# Designing a nanobody against RaiA

The target is RaiA, a ribosome-associated translation inhibitor from a Dependentiae bacterium.

Target sequence: MQKRIVYKGMESTPVLEEFANKHLEKVEKLLDPQRTPIVIDLVLENAAVHSHHKVTLSLKTPEYNLIASHEGPEMYQEIDRVTDKMVREIRRAKERLDSIHKGKNDN

Starting nanobody: EVQLVESGGGLVQAGESLRLSCAASGSIPSGPVWGWYRQPPGKQREGVAAIAPLDFTLYAESVKGRFAISKANAKNTVYLQMNSLRPEDTAVYYCKVFTPSRGYWGQGTQVTVSS

Predicted complex (target, then binder):
Amino acid sequence: MQKRIVYKGMESTPVLEEFANKHLEKVEKLLDPQRTPIVIDLVLENAAVHSHHKVTLSLKTPEYNLIASHEGPEMYQEIDRVTDKMVREIRRAKERLDSIHKGKNDN
Amino acid sequence: EVQLVESGGGLVQAGESLRLSCAASGSIPSGPVWGWYRQPPGKQREGVAAIAPLDFTLYAESVKGRFAISKANAKNTVYLQMNSLRPEDTAVYYCKVFTPSRGYWGQGTQVTVSS
């Protein structure tokens, strides 16, 4: 598994890094660790003006190629929202795969 | 401008408890991270505990299970409950608040733990 946190227009702090890693665990727990390669990129971006924060989470596996993003005034909240959104996207992708297997039986 | 005032320090015996308070004057922008730091005699300042948005907490390994950070947003105040104090906890304790634009430090409060 390749996991990377990228900071754009801002510096990391130990608290922010631990918070981000903890939230990424929600995504990691939904993945099969043997289905490699697994690439997770979390980009934390602070625009130069007005402390506008954008969070982008990319997940690439043999099964998934998903992107979730969110932006707003508070970085910690945006990380929480983006990881929850990715969890939902993974579940929807799994549901689609299950529907394909079922639907082949005459629906 | 934000000013931080620590209180609650003092001299205690090993095994006793203290509760530190840090009150902020003025308005703190949304999304602050509060931290407690300490500087033991003759050593560099080190992080002790932090509390971030969504009640995320982080502790130094040496204080886990003994110290608890909490906050009272309505009072612009952060607390550090220090239980089972040891002589090595002797230090000047500093409060810090991080906002998106800058950090603010308190002046420090002395905690001395005798055996």
């Amino acid at each position: 598994m390749q996991k990377r946190i990228v900071y754009k227009g801002m510096e990391s702090t130990p608290v922010l890094e631990e918070f981000a890693n903890k939230h990424l665990e929600k995504v990691e727990k939904l993945l099969d660790p043997q289905r490699t390669p697994i690439v997770i990129d979390l980009v934390l971006e602070n625009a130069a003006v007005h402390s506008h924060h954008k969070v982008t989470l990319s997940l690439k596996t043999p099964e998934y190629n998903l992107i979730a993003s969110h932006e707003g005034p508070e970085m910690y909240q945006e990380i929480d929202r983006v990881t929850d959104k990715m969890v939902r996207e993974i579940r929807r992708a799994k549901e689609r795969l299950d529907s394909i297997h079922k639907g082949k039986n005459d629906n | 401008e934000v000013q931080l005032v620590e209180s609650g320090g003092g001299l205690v015996q090993a095994g006793e408890s203290l509760r530190l308070s840090c009150a902020a004057s003025g308005s703190i922008p949304s999304g602050p991270v509060w931290g407690w730091y300490r500087q033991p005699p003759g050593k560099q300042r080190e992080g002790v505990a932090a509390i971030a948005p969504l009640d995320f907490t982080l502790y130094a390994e040496s204080v886990k299970g003994r110290f608890a950070i909490s906050k009272a947003n309505a009072k612009n105040t952060v607390y550090l409950q220090m239980n089972s104090l040891r002589p090595e906890d002797t230090a000047v304790y500093y409060c810090k608040v991080f906002t998106p634009s800058r950090g603010y430090w308190g002046q420090g409060t002395q905690v001395t733990v005798s055996s």

The site combines helical target residues (P14, V15, E18, F19, K22, M75, Y76, Q77, D80) with N46 and H53 on strands and M10, T13, P73 and E74 in loops. Nothing here is measured in a lab: every structure and effect is a computed prediction.

Nanobody numbering is sequential. Substitutions are always in the nanobody, each design being made from and compared with the current lead, initially the starting sequence.

## CDR2 and the target's helices

What does F56->L do in CDR2?

Result: a large predicted loss. F56 lies against target V15, E18, F19 and K22, whereas the leucine version has no reliable placement. A ring may be needed to span this patch.

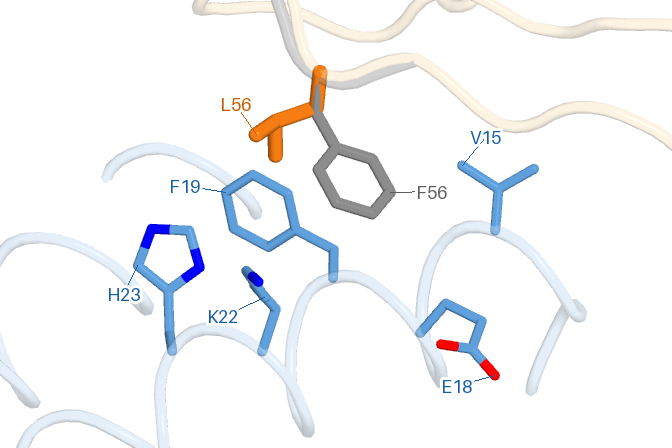
F56->L overlaid on the lead's pose near target V15, E18, F19 and K22, with the old side chain gray, the new orange and target residues blue. Each close-up shows one of several predicted models, with close polar atoms joined by dashes; a bond that most other predictions lack is treated as absent in the text.

How do V33->L in CDR1, P53->Y and L54->N fare together?

Result: they are expected to hurt badly. The original residues meet target V15 and Y76, E74 and Y76, and D80, respectively. The model cannot settle on a complex, and no single substitution can be blamed.

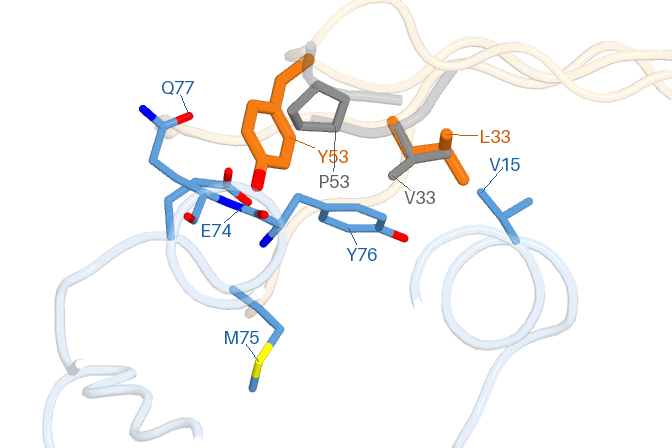
P53->Y and V33->L overlaid on the lead's pose near target V15, E74 and Y76.

What about G31->R, L54->S and F56->D?

Result: this design is predicted to bind far worse. G31 only grazes target E74, but the other substitutions strip out hydrophobic side chains, and aspartate could repel target E18. No dependable pose emerges.

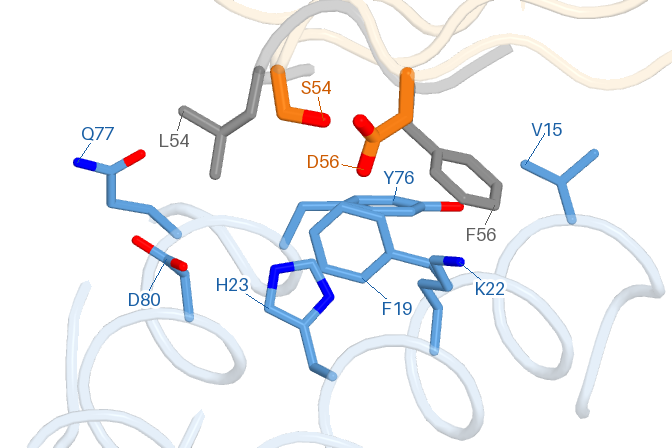
F56->D and L54->S overlaid on the lead's pose near target F19, K22 and D80.

What happens with A52->F?

Result: it is predicted to diminish binding sharply, leaving the pose uncertain. Alanine's methyl rests against target Y76, probably with too little room for a ring.

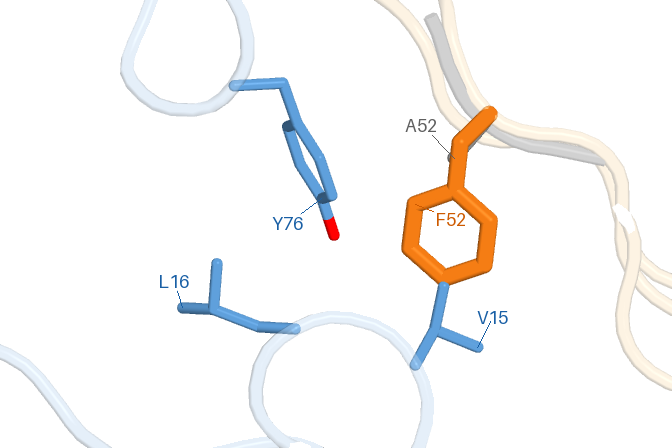
A52->F overlaid on the lead's pose near target V15, L16 and Y76.

## CDR3

Does G103->E matter?

Result: a predicted gain, and the design becomes the current lead. Neither residue steadily touches the target. Elsewhere, nanobody S30 now meets and hydrogen-bonds to target E74, and P100 reaches target M10, while P53 loses E74. The effect seems indirect, perhaps through loop shape.

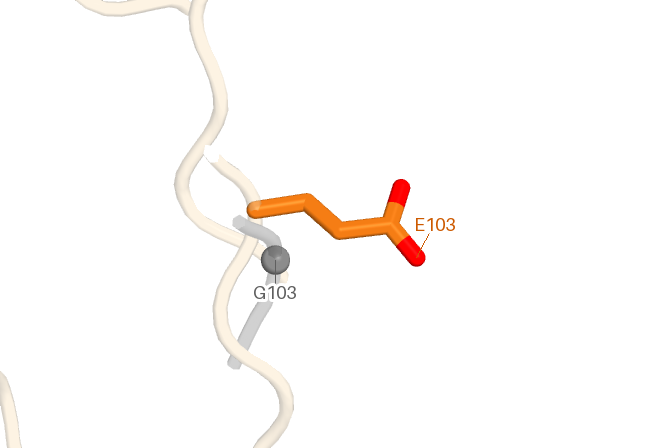
G103->E, with no target residue close enough to draw.

## The helical face and its edges

With E103 in place, what does F56->L do?

Result: it is again expected to hurt greatly. The pose becomes unreliable, so E103 does not appear to compensate for the ring's contacts.

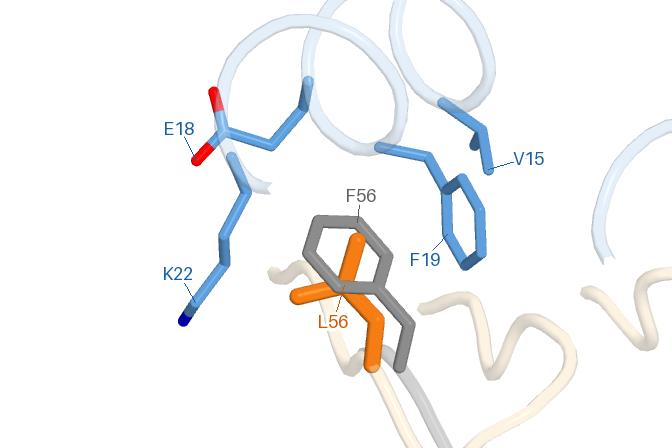
F56->L beside target V15, E18, F19 and K22.

How does the isomer swap L58->I fare in CDR2?

Result: a predicted loss. Leucine touches target P14, V15 and E18; isoleucine keeps only E18. Branching nearer the backbone apparently fits this ridge less well.

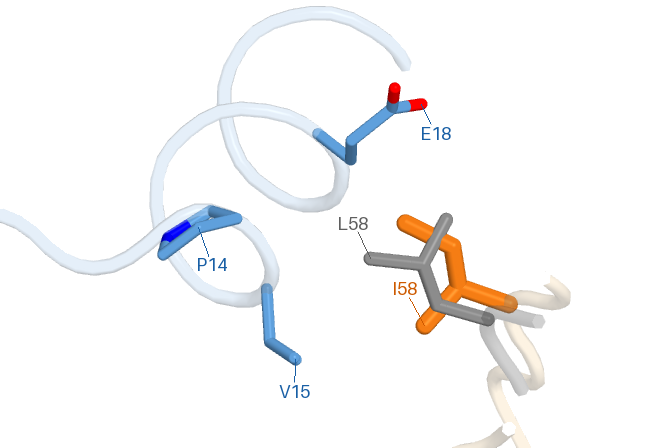
L58->I beside target P14, V15 and E18.

What follows from G31->A, P53->A and F56->V?

Result: binding is predicted to fall steeply, with no trustworthy pose. G31 brushes target E74 and Y76, and P53 leans on Y76. Losing the F56 ring could suffice, but this design cannot isolate it.

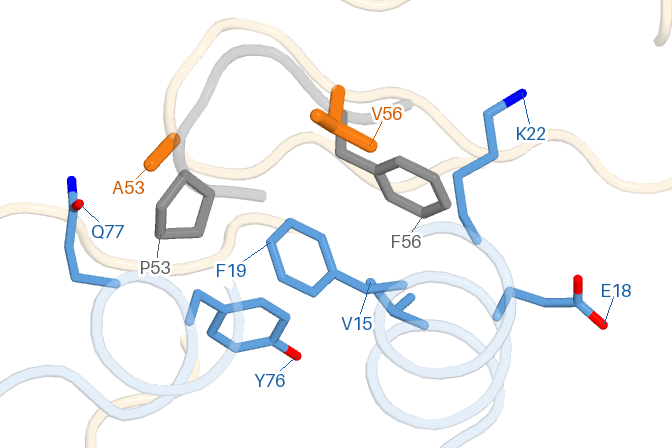
F56->V and P53->A overlaid on the lead's pose near target V15, F19 and Y76.

And S30->L, A50->G and L58->S?

Result: a large predicted loss. The nanobody docks differently, and position 30 loses its hydrogen bond to target E74. G50 and S58 leave the V15 region: G50 skims target L97 and I100, while S58 touches L97 and hydrogen-bonds to target H101. New contacts alone need not signal improvement.

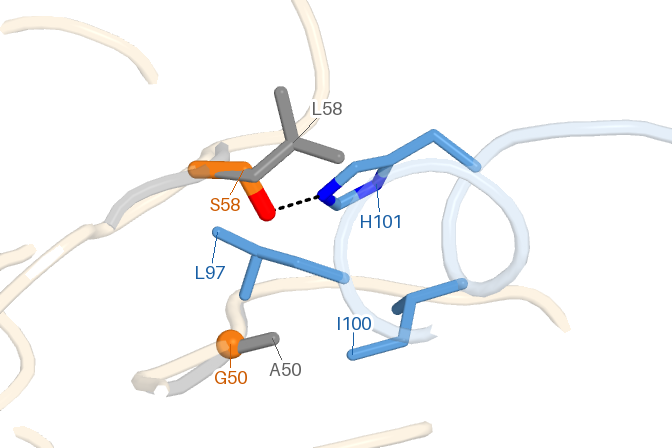
L58->S and A50->G near target L97, I100 and H101, with the old binder overlaid on the new pose.

What does adding a hydroxyl through F56->Y do?

Result: the design is predicted to bind much worse, and cannot be placed confidently. The patch around target V15 and F19 may lack room or a hydrogen-bond partner for the hydroxyl.

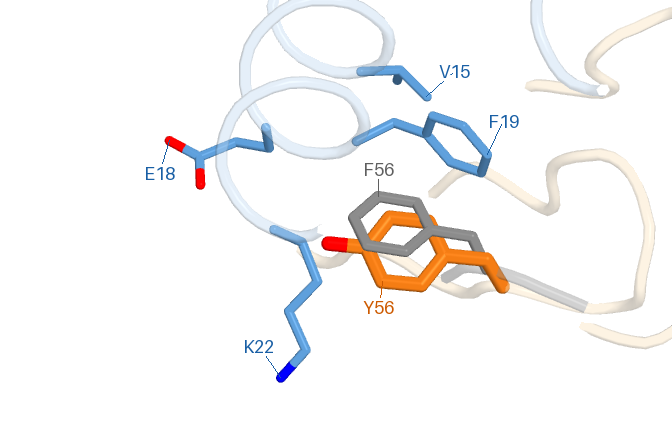
F56->Y overlaid on the lead's pose near target V15, E18, F19 and K22.

How do A52->M, F56->L and P100->V combine?

Result: they are expected to hurt severely, yielding no convincing complex. F56->L already does that alone, so we learn little about A52 against target Y76, or P100 against target M10, H53 and M75.

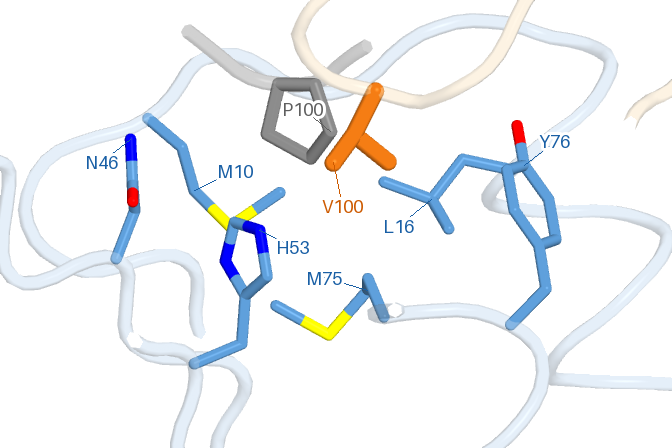
P100->V near target M10, N46, H53 and M75.

What about P53->T, L58->F and S101->A?

Result: another large predicted loss, with the placement unresolved. S101 only skims target N46. Removing proline's rigidity beside target Y76, or crowding P14 and V15 with a ring, could be responsible.

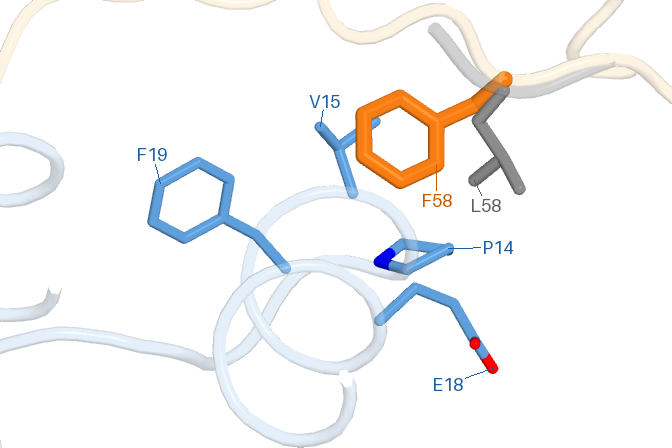
L58->F overlaid on the lead's pose near target P14, V15 and E18.

How does a larger aromatic, F56->W, compare?

Result: it is predicted to diminish binding greatly. Tryptophan keeps all four target neighbors, yet nanobody S30 sits less closely against target E74 and P100 loses target M75. The extra bulk may shift the whole nanobody.

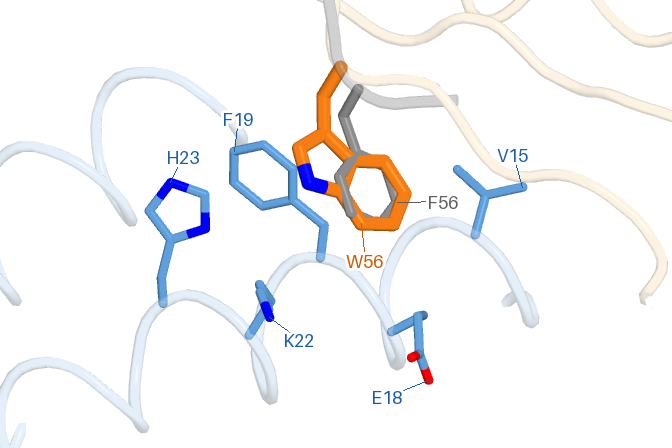
F56->W beside target V15, E18, F19 and K22.

## CDR1 and the region around target E74 and Y76

What do S30->K, L54->G and T99->N achieve?

Result: this design is predicted to bind worse. Lysine touches target P73 but forfeits the E74 hydrogen bond, glycine loses target D80, and position 99 stays out of steady contact. New contacts from A50 to target V15 and S101 to target N46 apparently do not compensate.

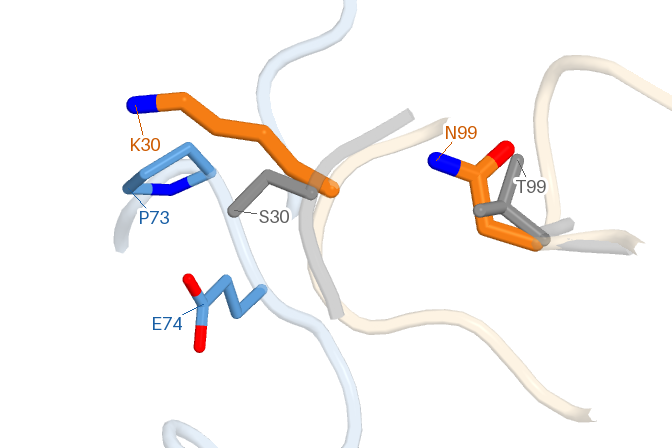
S30->K and T99->N, with target P73 and E74.

What does A52->Y do?

Result: a large predicted loss, without a credible pose. As with phenylalanine, the space beside target Y76 seems too tight.

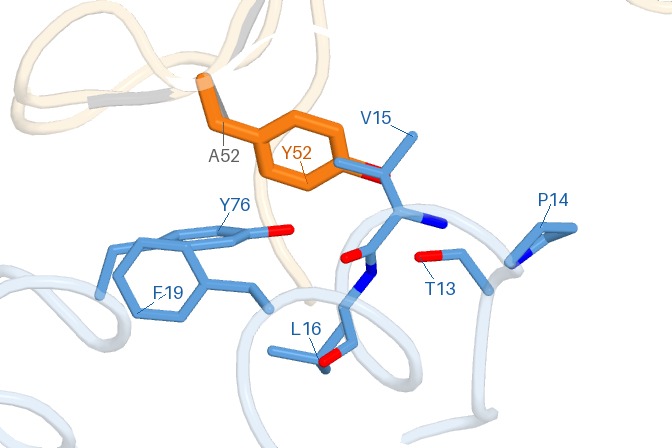
A52->Y overlaid on the lead's pose near target V15, F19 and Y76.

What about S30->R alone?

Result: it is predicted to boost binding, and joins E103 in the current lead. Serine's hydrogen bond to target E74 becomes a salt bridge. Arginine's forked, positive tip suits a carboxylate; lysine, tried alongside other substitutions, made no such bridge.

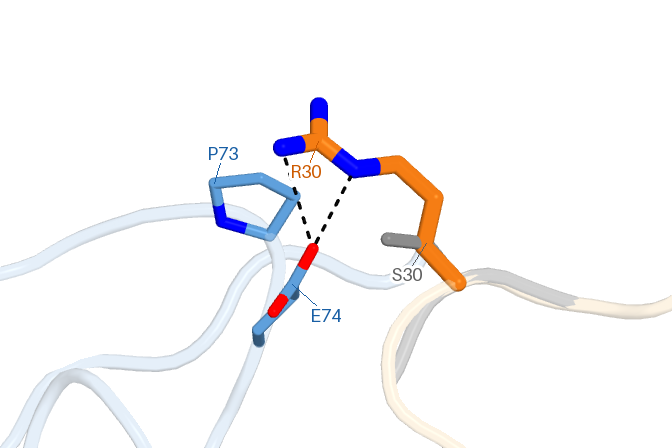
S30->R beside target P73 and E74.

## CDR2 and its neighbors

How do A50->L, F56->V and L58->R fare?

Result: they are expected to hurt heavily, and the pose is indeterminate. All three original residues touch target V15, so added bulk, a missing ring and a new charge could each disturb that nonpolar contact.

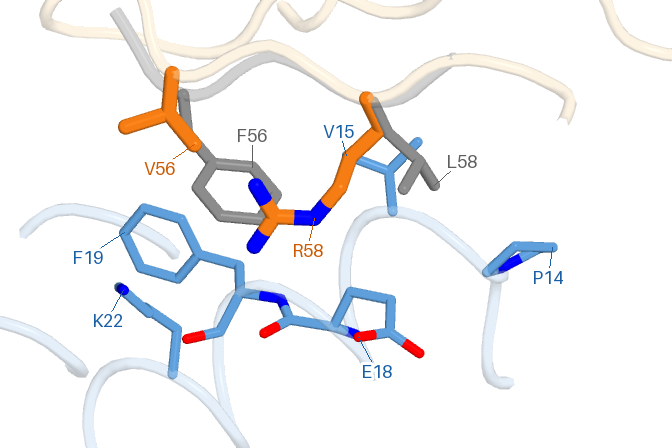
L58->R and F56->V overlaid on the lead's pose near target P14, V15 and E18.

What comes of V33->A, L54->F and T99->N?

Result: a predicted gain, and all three enter the current lead. A33 keeps target Y76 but releases V15. F54 adds target Q77 to leucine's contacts with F19 and D80, and N99 grazes target H53. Nanobody F98 gains target T13 and the P100 backbone hydrogen-bonds to target N46, though R30 sits less snugly against E74. Broader coverage may explain the gain, but no substitution is isolated.

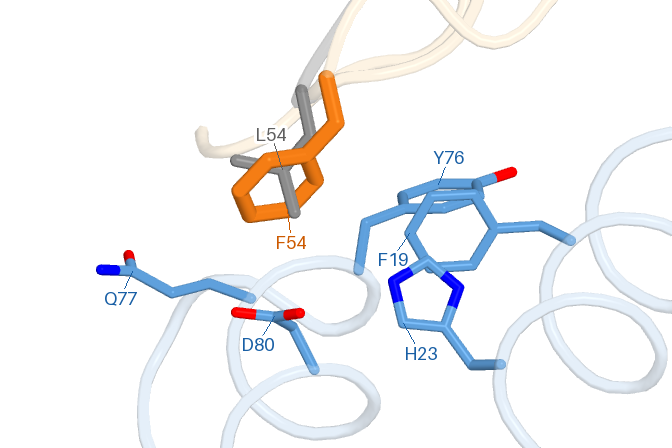
L54->F beside target F19, Y76, Q77 and D80.

## The whole interface

This last design is the best overall, carrying S30->R, V33->A, L54->F, T99->N and G103->E. Its interface is modelled confidently, and it is predicted to bind far better than the start.

Final nanobody: EVQLVESGGGLVQAGESLRLSCAASGSIPRGPAWGWYRQPPGKQREGVAAIAPFDFTLYAESVKGRFAISKANAKNTVYLQMNSLRPEDTAVYYCKVFNPSREYWGQGTQVTVSS

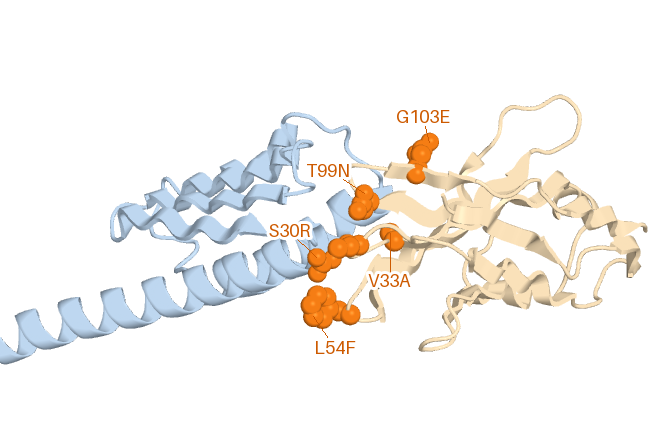
The final complex, with the target pale blue, the nanobody pale orange and side chains differing from the start as orange spheres.

What does this target want? The predictions favor a closely fitted, largely nonpolar CDR2: phenylalanine at 56 across target V15, E18, F19 and K22, leucine at 58 against P14, V15 and E18, and a small residue at 52 beside Y76. Nanobody A33, A50, P53 and F54 complete this surface, though none is tested alone.

At the edges, they favor arginine at 30 for target E74, and glutamate at 103 despite its lack of direct contact. CDR3 sets F98 against target T13 and V15, nestles P100 among M10, H53 and M75, and hydrogen-bonds to N46 through S101 and the P100 backbone.

The predictions argue against rings at 52, isoleucine at 58, and replacing F56, even with another aromatic.